The target is L-ornithine N(alpha)-acyltransferase from Betaproteobacteria.

Target sequence: MQEQIRQLNSRVRDTPGYRLDFACGEEEIREVQRLRYQVFAAELGARSSCRIPGHDSDLYDHYCEHLVVRAGTSQGIVGACRVLSPGAARQVGAYNAEGEFDLSSLENLRPQMIEVGRSCIHPDHSSDAVVTLLWAALAEYMVSRGCEHLIGCASIGMADGGHNAANLFQQLSPAQIAPIGFRVHPFDRLPYERLGNGAPVLMPPGIKSYLRAGAWVCSDLARNPGFNTAHMLLHLPLSRFNTGYALPSDQRRTEWRWT

Starting minibinder sequence: MSRREEAQALLLERFLIADAKRHNPDRGVTRREERRLRRLARRIIEVGFDEVEEELIAREEEQAERGRDEPVNAERLWDLVERFFRRFGGRR

Co-folded model of the target and the binder:
Amino acid sequence: MQEQIRQLNSRVRDTPGYRLDFACGEEEIREVQRLRYQVFAAELGARSSCRIPGHDSDLYDHYCEHLVVRAGTSQGIVGACRVLSPGAARQVGAYNAEGEFDLSSLENLRPQMIEVGRSCIHPDHSSDAVVTLLWAALAEYMVSRGCEHLIGCASIGMADGGHNAANLFQQLSPAQIAPIGFRVHPFDRLPYERLGNGAPVLMPPGIKSYLRAGAWVCSDLARNPGFNTAHMLLHLPLSRFNTGYALPSDQRRTEWRWT
Amino acid sequence: MSRREEAQALLLERFLIADAKRHNPDRGVTRREERRLRRLARRIIEVGFDEVEEELIAREEEQAERGRDEPVNAERLWDLVERFFRRFGGRR
């Protein structure tokens, strides 16, 4: 696995027009927060950035490392995600996901588990190239830090009353669902069993990206009434990472919006 | 409290203590202050922030008269609690 991840990173480092980096210092983190605000704008309330208008921020920003993708000669940030390390999670006392999910079944994983969140890609740059750069960097991060597990929360809009979320969840294959020993439970479960309506599933790009990377869905759907969304927790053991993510058959452009 | 509310109280407690430590890097946060923040988080989940807000303002004024700092001021606490409830649900 480590050698395959190293080979993937060697191939993607030469991606034309994009450069991977870590945001360093307050100004670069504010730049990340501006991108997040732009991508999430329809879902942000005025109070979500009460001290700095036009910025998406929260408490975890101060404890995370921020991966960024810069584009072109402008060097503007066009893709980002943040990583909460095992040490940083211990410093805060919780992963962000613990606000929605009981993670007790994952307790033994905590010393080697990262949490990824606030992933976003500028709409004009939402391509497989930016997504692939971020996944390759996350896998290398895990290898270099001895982290064997990644979790991340993904959201599905519920403007339709939850039908798409239910259809999506009910159509997961057994291979896409975590083994029973890694399953976690939402505190506010969406009762999806009666919400399916047979319509074609609109797969959110963020969830598609996790599943392509080799992740399991490890939770039932959680209800989030504040944003009118359903949430699921994704778990990617490093041993399952798809090192073929960037192969030429994955080069078709799609619009990506991560949550 | 429900299981969801108990989990929210624990998470809010952790946010308040982490925020207090971040904003007081030199003096830190005492065990007595941590216990008070834990009780505050539980009260906010149980009864909502609006019911505890006047008590917090009054305590801030009393401590300022004694020349003492609060580890979390009411304005910063409001911003944290508002974001918490928007993300995870809860009563104001």

All structures here are models, and every effect on binding is a computed estimate that no experiment has tested.

## Trial 1: R14W

Q: The starting design has no reliably modelled position on the target, so its R14, in helix 1, has no known partners. What does R14W do?

A: It comes out behind in the prediction, and the start remains the working design. The variant cannot be placed reliably either, so no contacts explain the result.

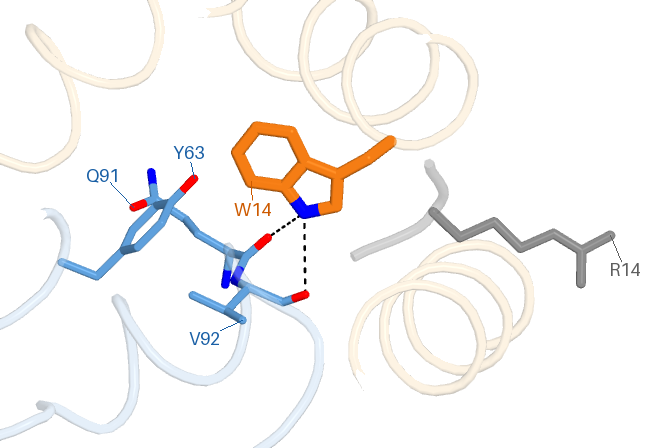
R14W near target Y63, Q91 and V92, with the old binder laid onto the new pose, the old side chain gray, the new one orange and target residues blue. Here and below, any dashes link polar atoms that lie close in one sampled model; a bond that most other predictions lack is treated as absent in the text.

## Trial 2: R22K

Q: Binder R22, farther along helix 1, also has no assignable contacts. How does R22K fare?

A: The calculation disfavors it, and R22 stays. Lysine keeps the positive charge but lacks arginine's flat, hydrogen-bonding guanidinium group. With both poses uncertain, it is unclear whether that difference is responsible.

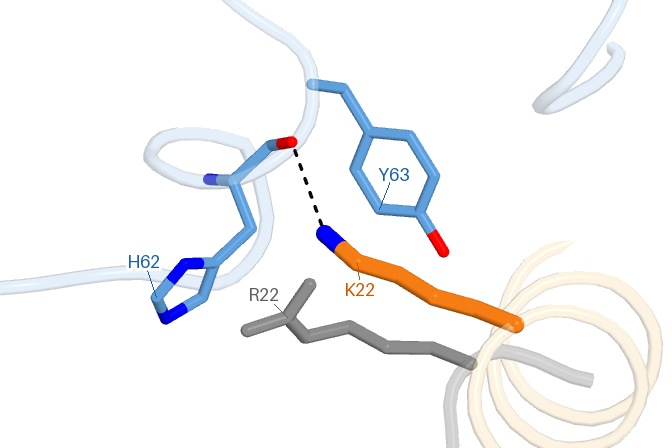
R22K beside target H62 and Y63.

## Trial 3: R87Q

Q: Binder R87 lies in helix 4, its partners likewise undefined. What follows from R87Q?

A: R87Q is favored by the calculation and enters the working design. The binder now takes a well-defined position, with Q87 hydrogen-bonding to target D58, N96 and the backbone of L59. A shorter, neutral amide that both donates and accepts hydrogen bonds probably suits this polar cluster better than arginine.

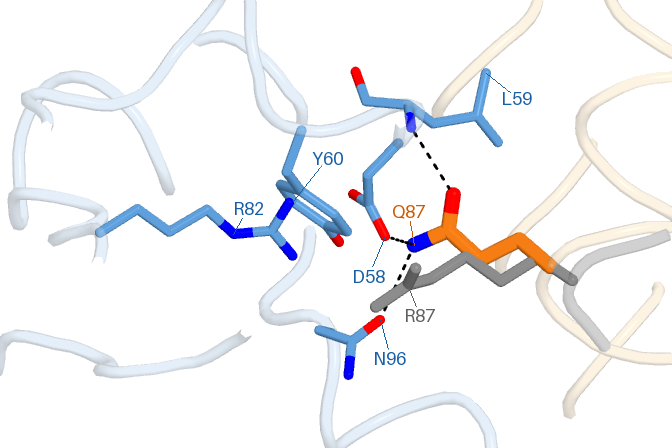
R87Q among target D58, L59, Y60, R82 and N96, with the old binder laid onto the new pose.

## Trial 4: A7L

Q: In helix 1, binder A7 rests against target F187. What happens with A7L?

A: The variant falls far behind in the prediction, so alanine is retained. The model no longer settles on a placement. A methyl group may be all that fits against the target's ring, with leucine holding the helix away from the surface.

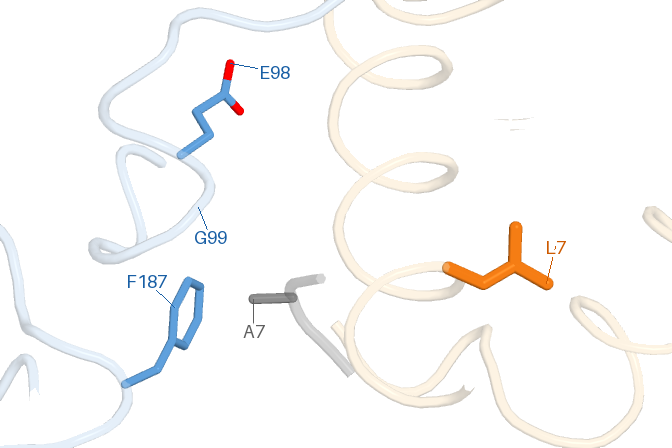
A7L laid onto the earlier design's pose, near target E98, G99 and F187.

## Trial 5: R14A

Q: Binder R14 now lies against target G93, hydrogen-bonds to its backbone and forms a salt bridge with target E98. How does R14A compare?

A: It is strongly disfavored by the calculation, and R14 stays. The pose becomes uncertain. Alanine has neither the reach nor the polar groups for these interactions, so the replacement probably removes an anchor for helix 1.

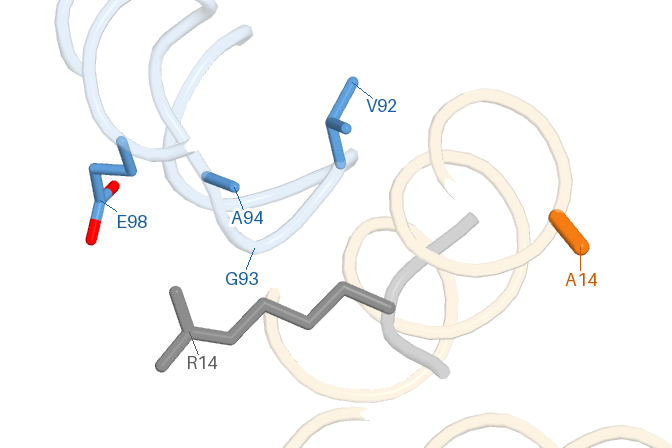
R14A laid onto the earlier design's pose, with target V92, G93, A94 and E98.

## Trial 6: R83E

Q: Binder R83, in helix 4, leans on target L59. What comes of reversing its charge with R83E?

A: The prediction puts it far ahead, and E83 joins Q87 in the working design. Glutamate nestles against target S57, D58 and L59, hydrogen-bonding to S57 and the backbone of D58. These bonds may help, as may simply removing a long, positive side chain from this spot.

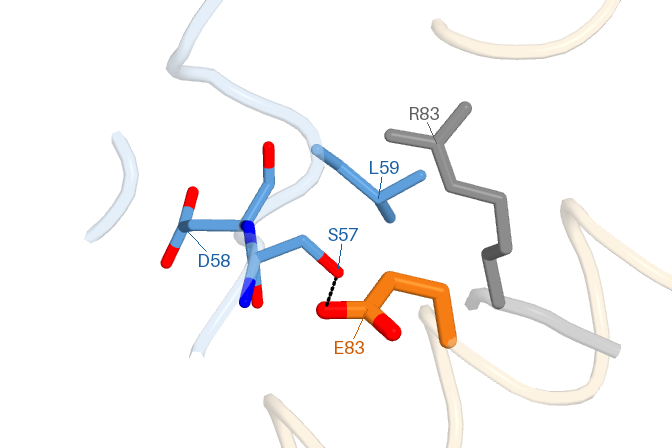
R83E alongside target S57, D58 and L59.

## Trial 7: R14W

Q: In the updated working design, binder R14 still contacts target G93 and hydrogen-bonds to its backbone. What does R14W do in this setting?

A: It comes out far behind in the prediction and is dropped. No dependable pose remains. Since both small alanine and bulky tryptophan lose to arginine, the site seems to need a flexible side chain with a polar tip that reaches the target backbone.

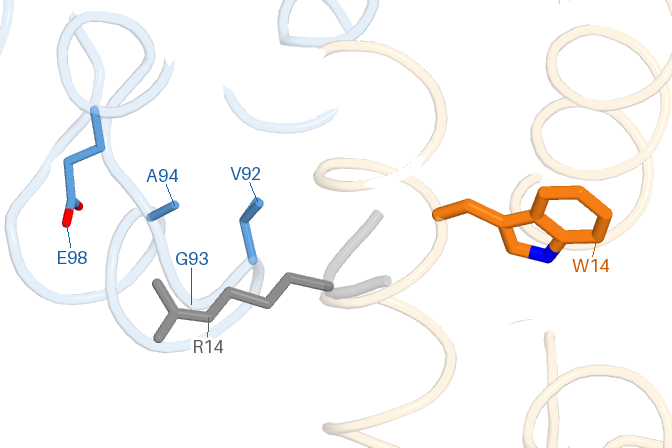
R14W superimposed on the earlier design's pose, near target V92, G93, A94 and E98.

## Trial 8: E83I

Q: Binder E83 touches target S57, D58 and L59, with hydrogen bonds to the first two. Where does E83I rank?

A: The two designs are about level in the prediction, and E83 is kept. Isoleucine gives up the hydrogen bonds but still packs against target D58 and L59, while binder R4 gains contact with target F187. Packing may compensate, or much of the benefit of R83E may come from losing arginine.

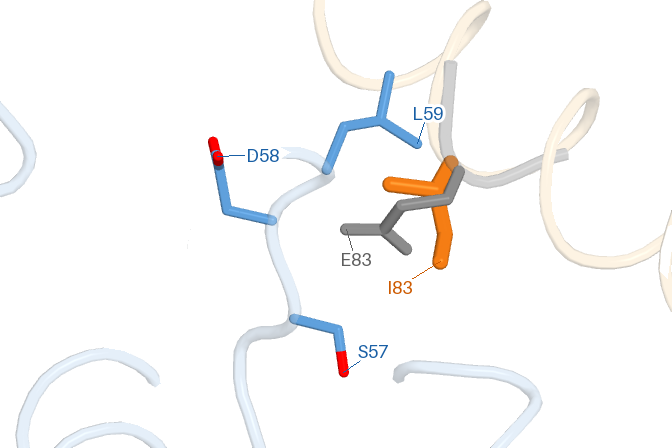
E83I next to target S57, D58 and L59.

## Trial 9: G89N

Q: Binder G89, in the loop after helix 4, makes no consistent contact with the target. Does G89N change anything?

A: The calculation finds little difference, so glycine remains. Asparagine only grazes target G226 and F227, and binder R4 picks up contact with target D188. This peripheral position apparently has room for a modest, neutral side chain but gains little from one.

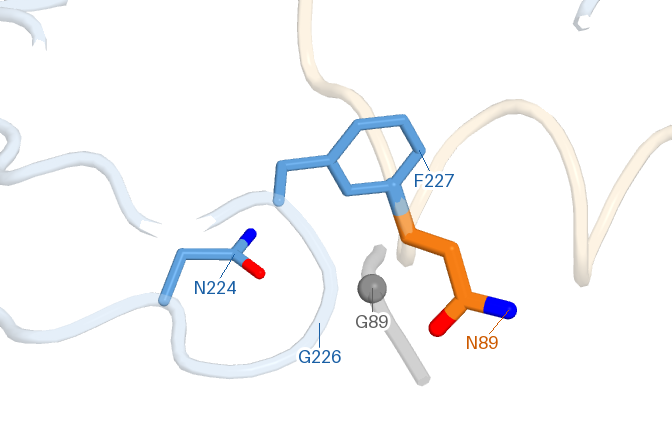
G89N near target N224, G226 and F227.

## Trial 10: R22Q

Q: Binder R22 now lies against the rings of target H62 and Y63. What is the effect of R22Q?

A: This replacement is disfavored by the calculation and is not kept. Glutamine merely brushes target Y63, probably because it is too short to cover both rings. A new salt bridge from binder R3 to target D102 and contact between binder R4 and target F187 do not make up the difference.

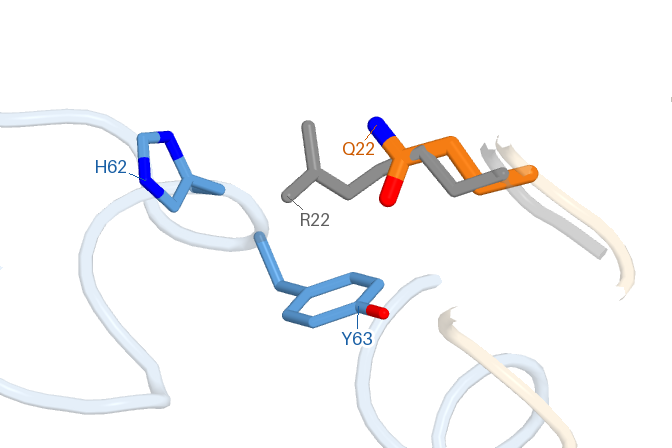
R22Q with target H62 and Y63.

## Trial 11: G89R

Q: Binder G89 still has no regular partner on the target. How does G89R fare?

A: It lands far behind in the prediction, leaving glycine in place. Arginine only skims target G226. Binder F84 loses its packing against target L59, and binder Q87 its hydrogen bond to that residue's backbone, although binder L80 and R3 gain contacts with target L59 and D102, respectively. Because asparagine is tolerated, arginine's length or charge may be what disturbs helix 4.

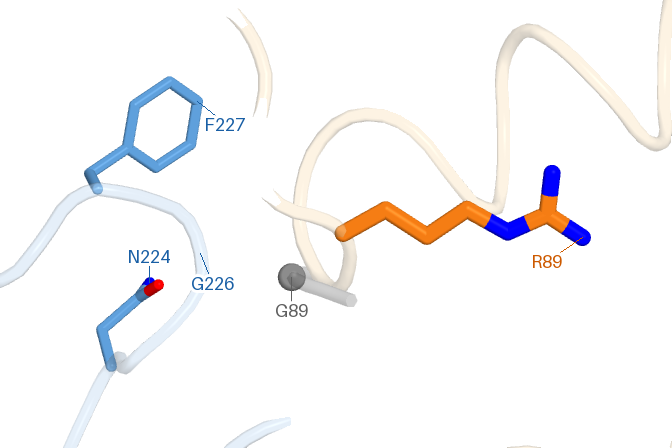
G89R beside target N224, G226 and F227.

## Trial 12: A18M

Q: Binder A18, in helix 1, lightly touches target Y63, Q91 and V92. What does the longer side chain of A18M bring?

A: The calculation disfavors it heavily, and A18 stays. The binder can no longer be placed with confidence. Alanine's light contacts probably mark a narrow gap between the proteins, with too little room for methionine.

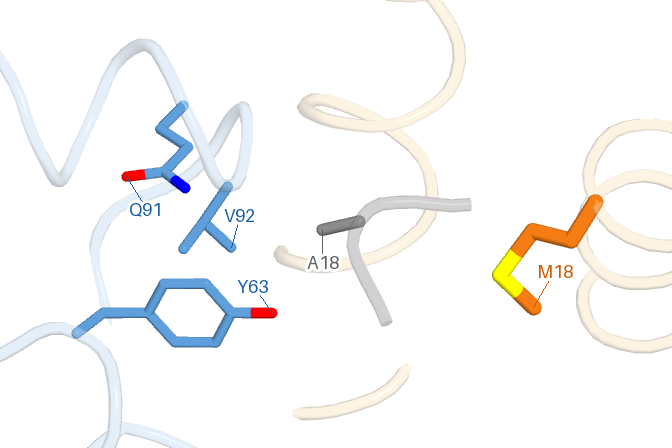
A18M laid onto the earlier design's pose, among target Y63, Q91 and V92.

## Trial 13: R4L

Q: Near the start of helix 1, binder R4 makes glancing contact with target G99, E100, F187, D188 and R223. How does R4L compare?

A: It is roughly a tie in the prediction, so R4 is retained. Leucine settles against target F187, binder R3 forms a salt bridge with target D102, and binder R86 meets target S49. The contacts do not explain why these additions bring no net gain.

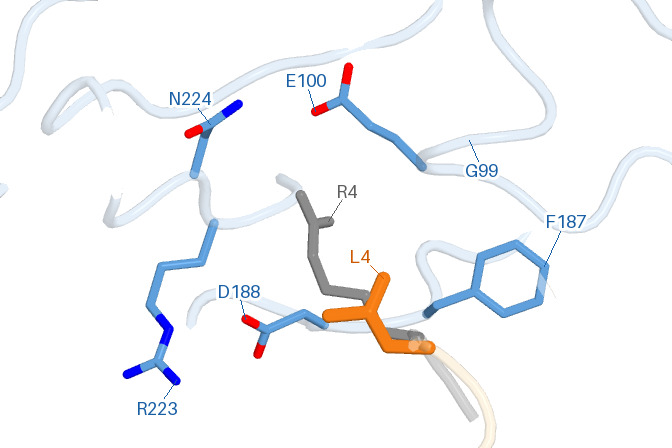
R4L with target G99, E100, F187, D188, R223 and N224.

## Trial 14: F15W

Q: Binder F15, in helix 1, sits against the hydrophobic side chains of target L59, Y60 and V92. What happens with F15W?

A: F15W is strongly favored by the calculation and becomes part of the working design. Tryptophan packs against target L59 and Y60, and its larger ring may cover them more fully. Elsewhere, binder R3 gains a salt bridge to target D102, and binder R4 rests on target F187 and D188. Binder E83 loses its hydrogen bond to target S57, and both it and binder F84 stop packing against target L59. The benefit may therefore reflect a wider adjustment of the interface.

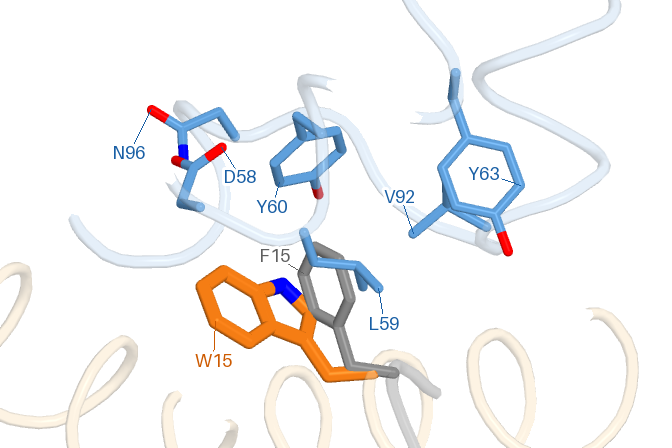
F15W among target D58, L59, Y60, Y63, V92 and N96.

## Trial 15: R22L

Q: Binder R22 now both presses against target H62 and hydrogen-bonds to it. What results from R22L?

A: Leucine comes out far behind in the prediction, and arginine stays. L22 contacts target Y63 instead, and the binder shifts, breaking the links from its R3, R4 and D79 to target D102, F187 and R51, respectively. With lysine and glutamine also disfavored, arginine's combination of reach and a flat, hydrogen-bonding tip probably matters here.

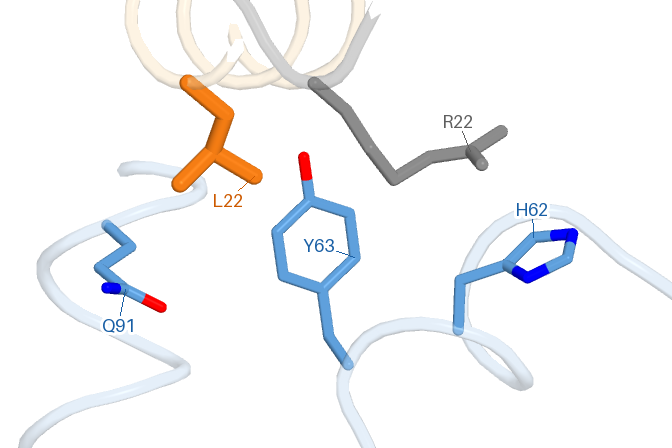
R22L near target H62, Y63 and Q91.

## Trial 16: E83L

Q: Binder E83 now rests on target D58 and hydrogen-bonds to the backbone of target L59. Where does E83L rank?

A: It is disfavored by the calculation, so E83 remains. Leucine cannot make that hydrogen bond and scarcely reaches target S57 and D58. Isoleucine held level while retaining packing, so leucine may suffer from losing both kinds of contact, though the two are tried in different working designs.

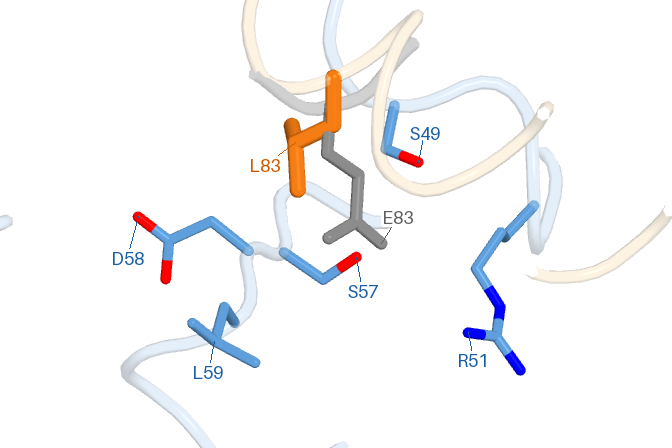
E83L with target S49, R51, S57, D58 and L59.

## What the predictions favor

The best design of the series carries F15W, R83E and R87Q. It comes out far ahead of the start in the prediction and has a confidently modelled interface.

Its sequence: MSRREEAQALLLERWLIADAKRHNPDRGVTRREERRLRRLARRIIEVGFDEVEEELIAREEEQAERGRDEPVNAERLWDLVEEFFRQFGGRR

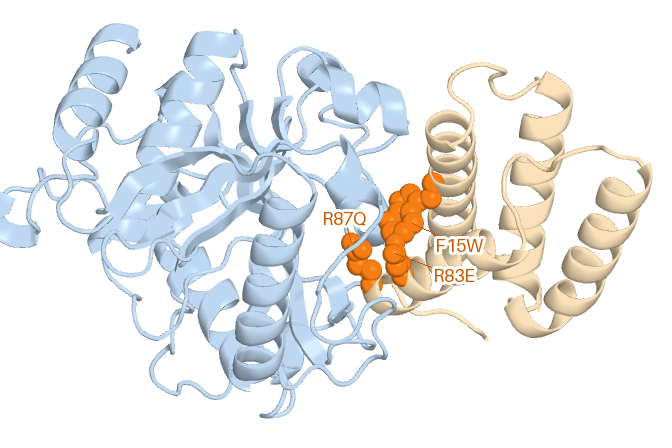
The whole final complex, with the target pale blue, the binder pale orange and the side chains that differ from the start as orange spheres.

Binder helices 1 and 4 carry the modelled interface. On helix 1, the predictions favor a large aromatic at position 15, against target L59 and Y60, and arginines at 14 and 22, reaching the target's G93 backbone and H62. They favor alanine at 7 and 18, where the helix runs close to target F187 and Y63. Binder R3 adds a salt bridge to target D102, while position 4 accepts arginine or leucine.

On helix 4, the predictions favor glutamine at 87, hydrogen-bonding to target D58 and N96, and glutamate at 83, beside target D58 and L59, where isoleucine does about as well in the one setting tried. Binder D79 pairs with target R51, binder L80 meets target L59, and binder F88 covers target G99 and E100, though no replacement tests these three.

By the same predictions, a binder should avoid extra bulk at 7 and 18, the loss of arginine at 14 or 22, leucine at 83, and arginine at 83, 87 or 89.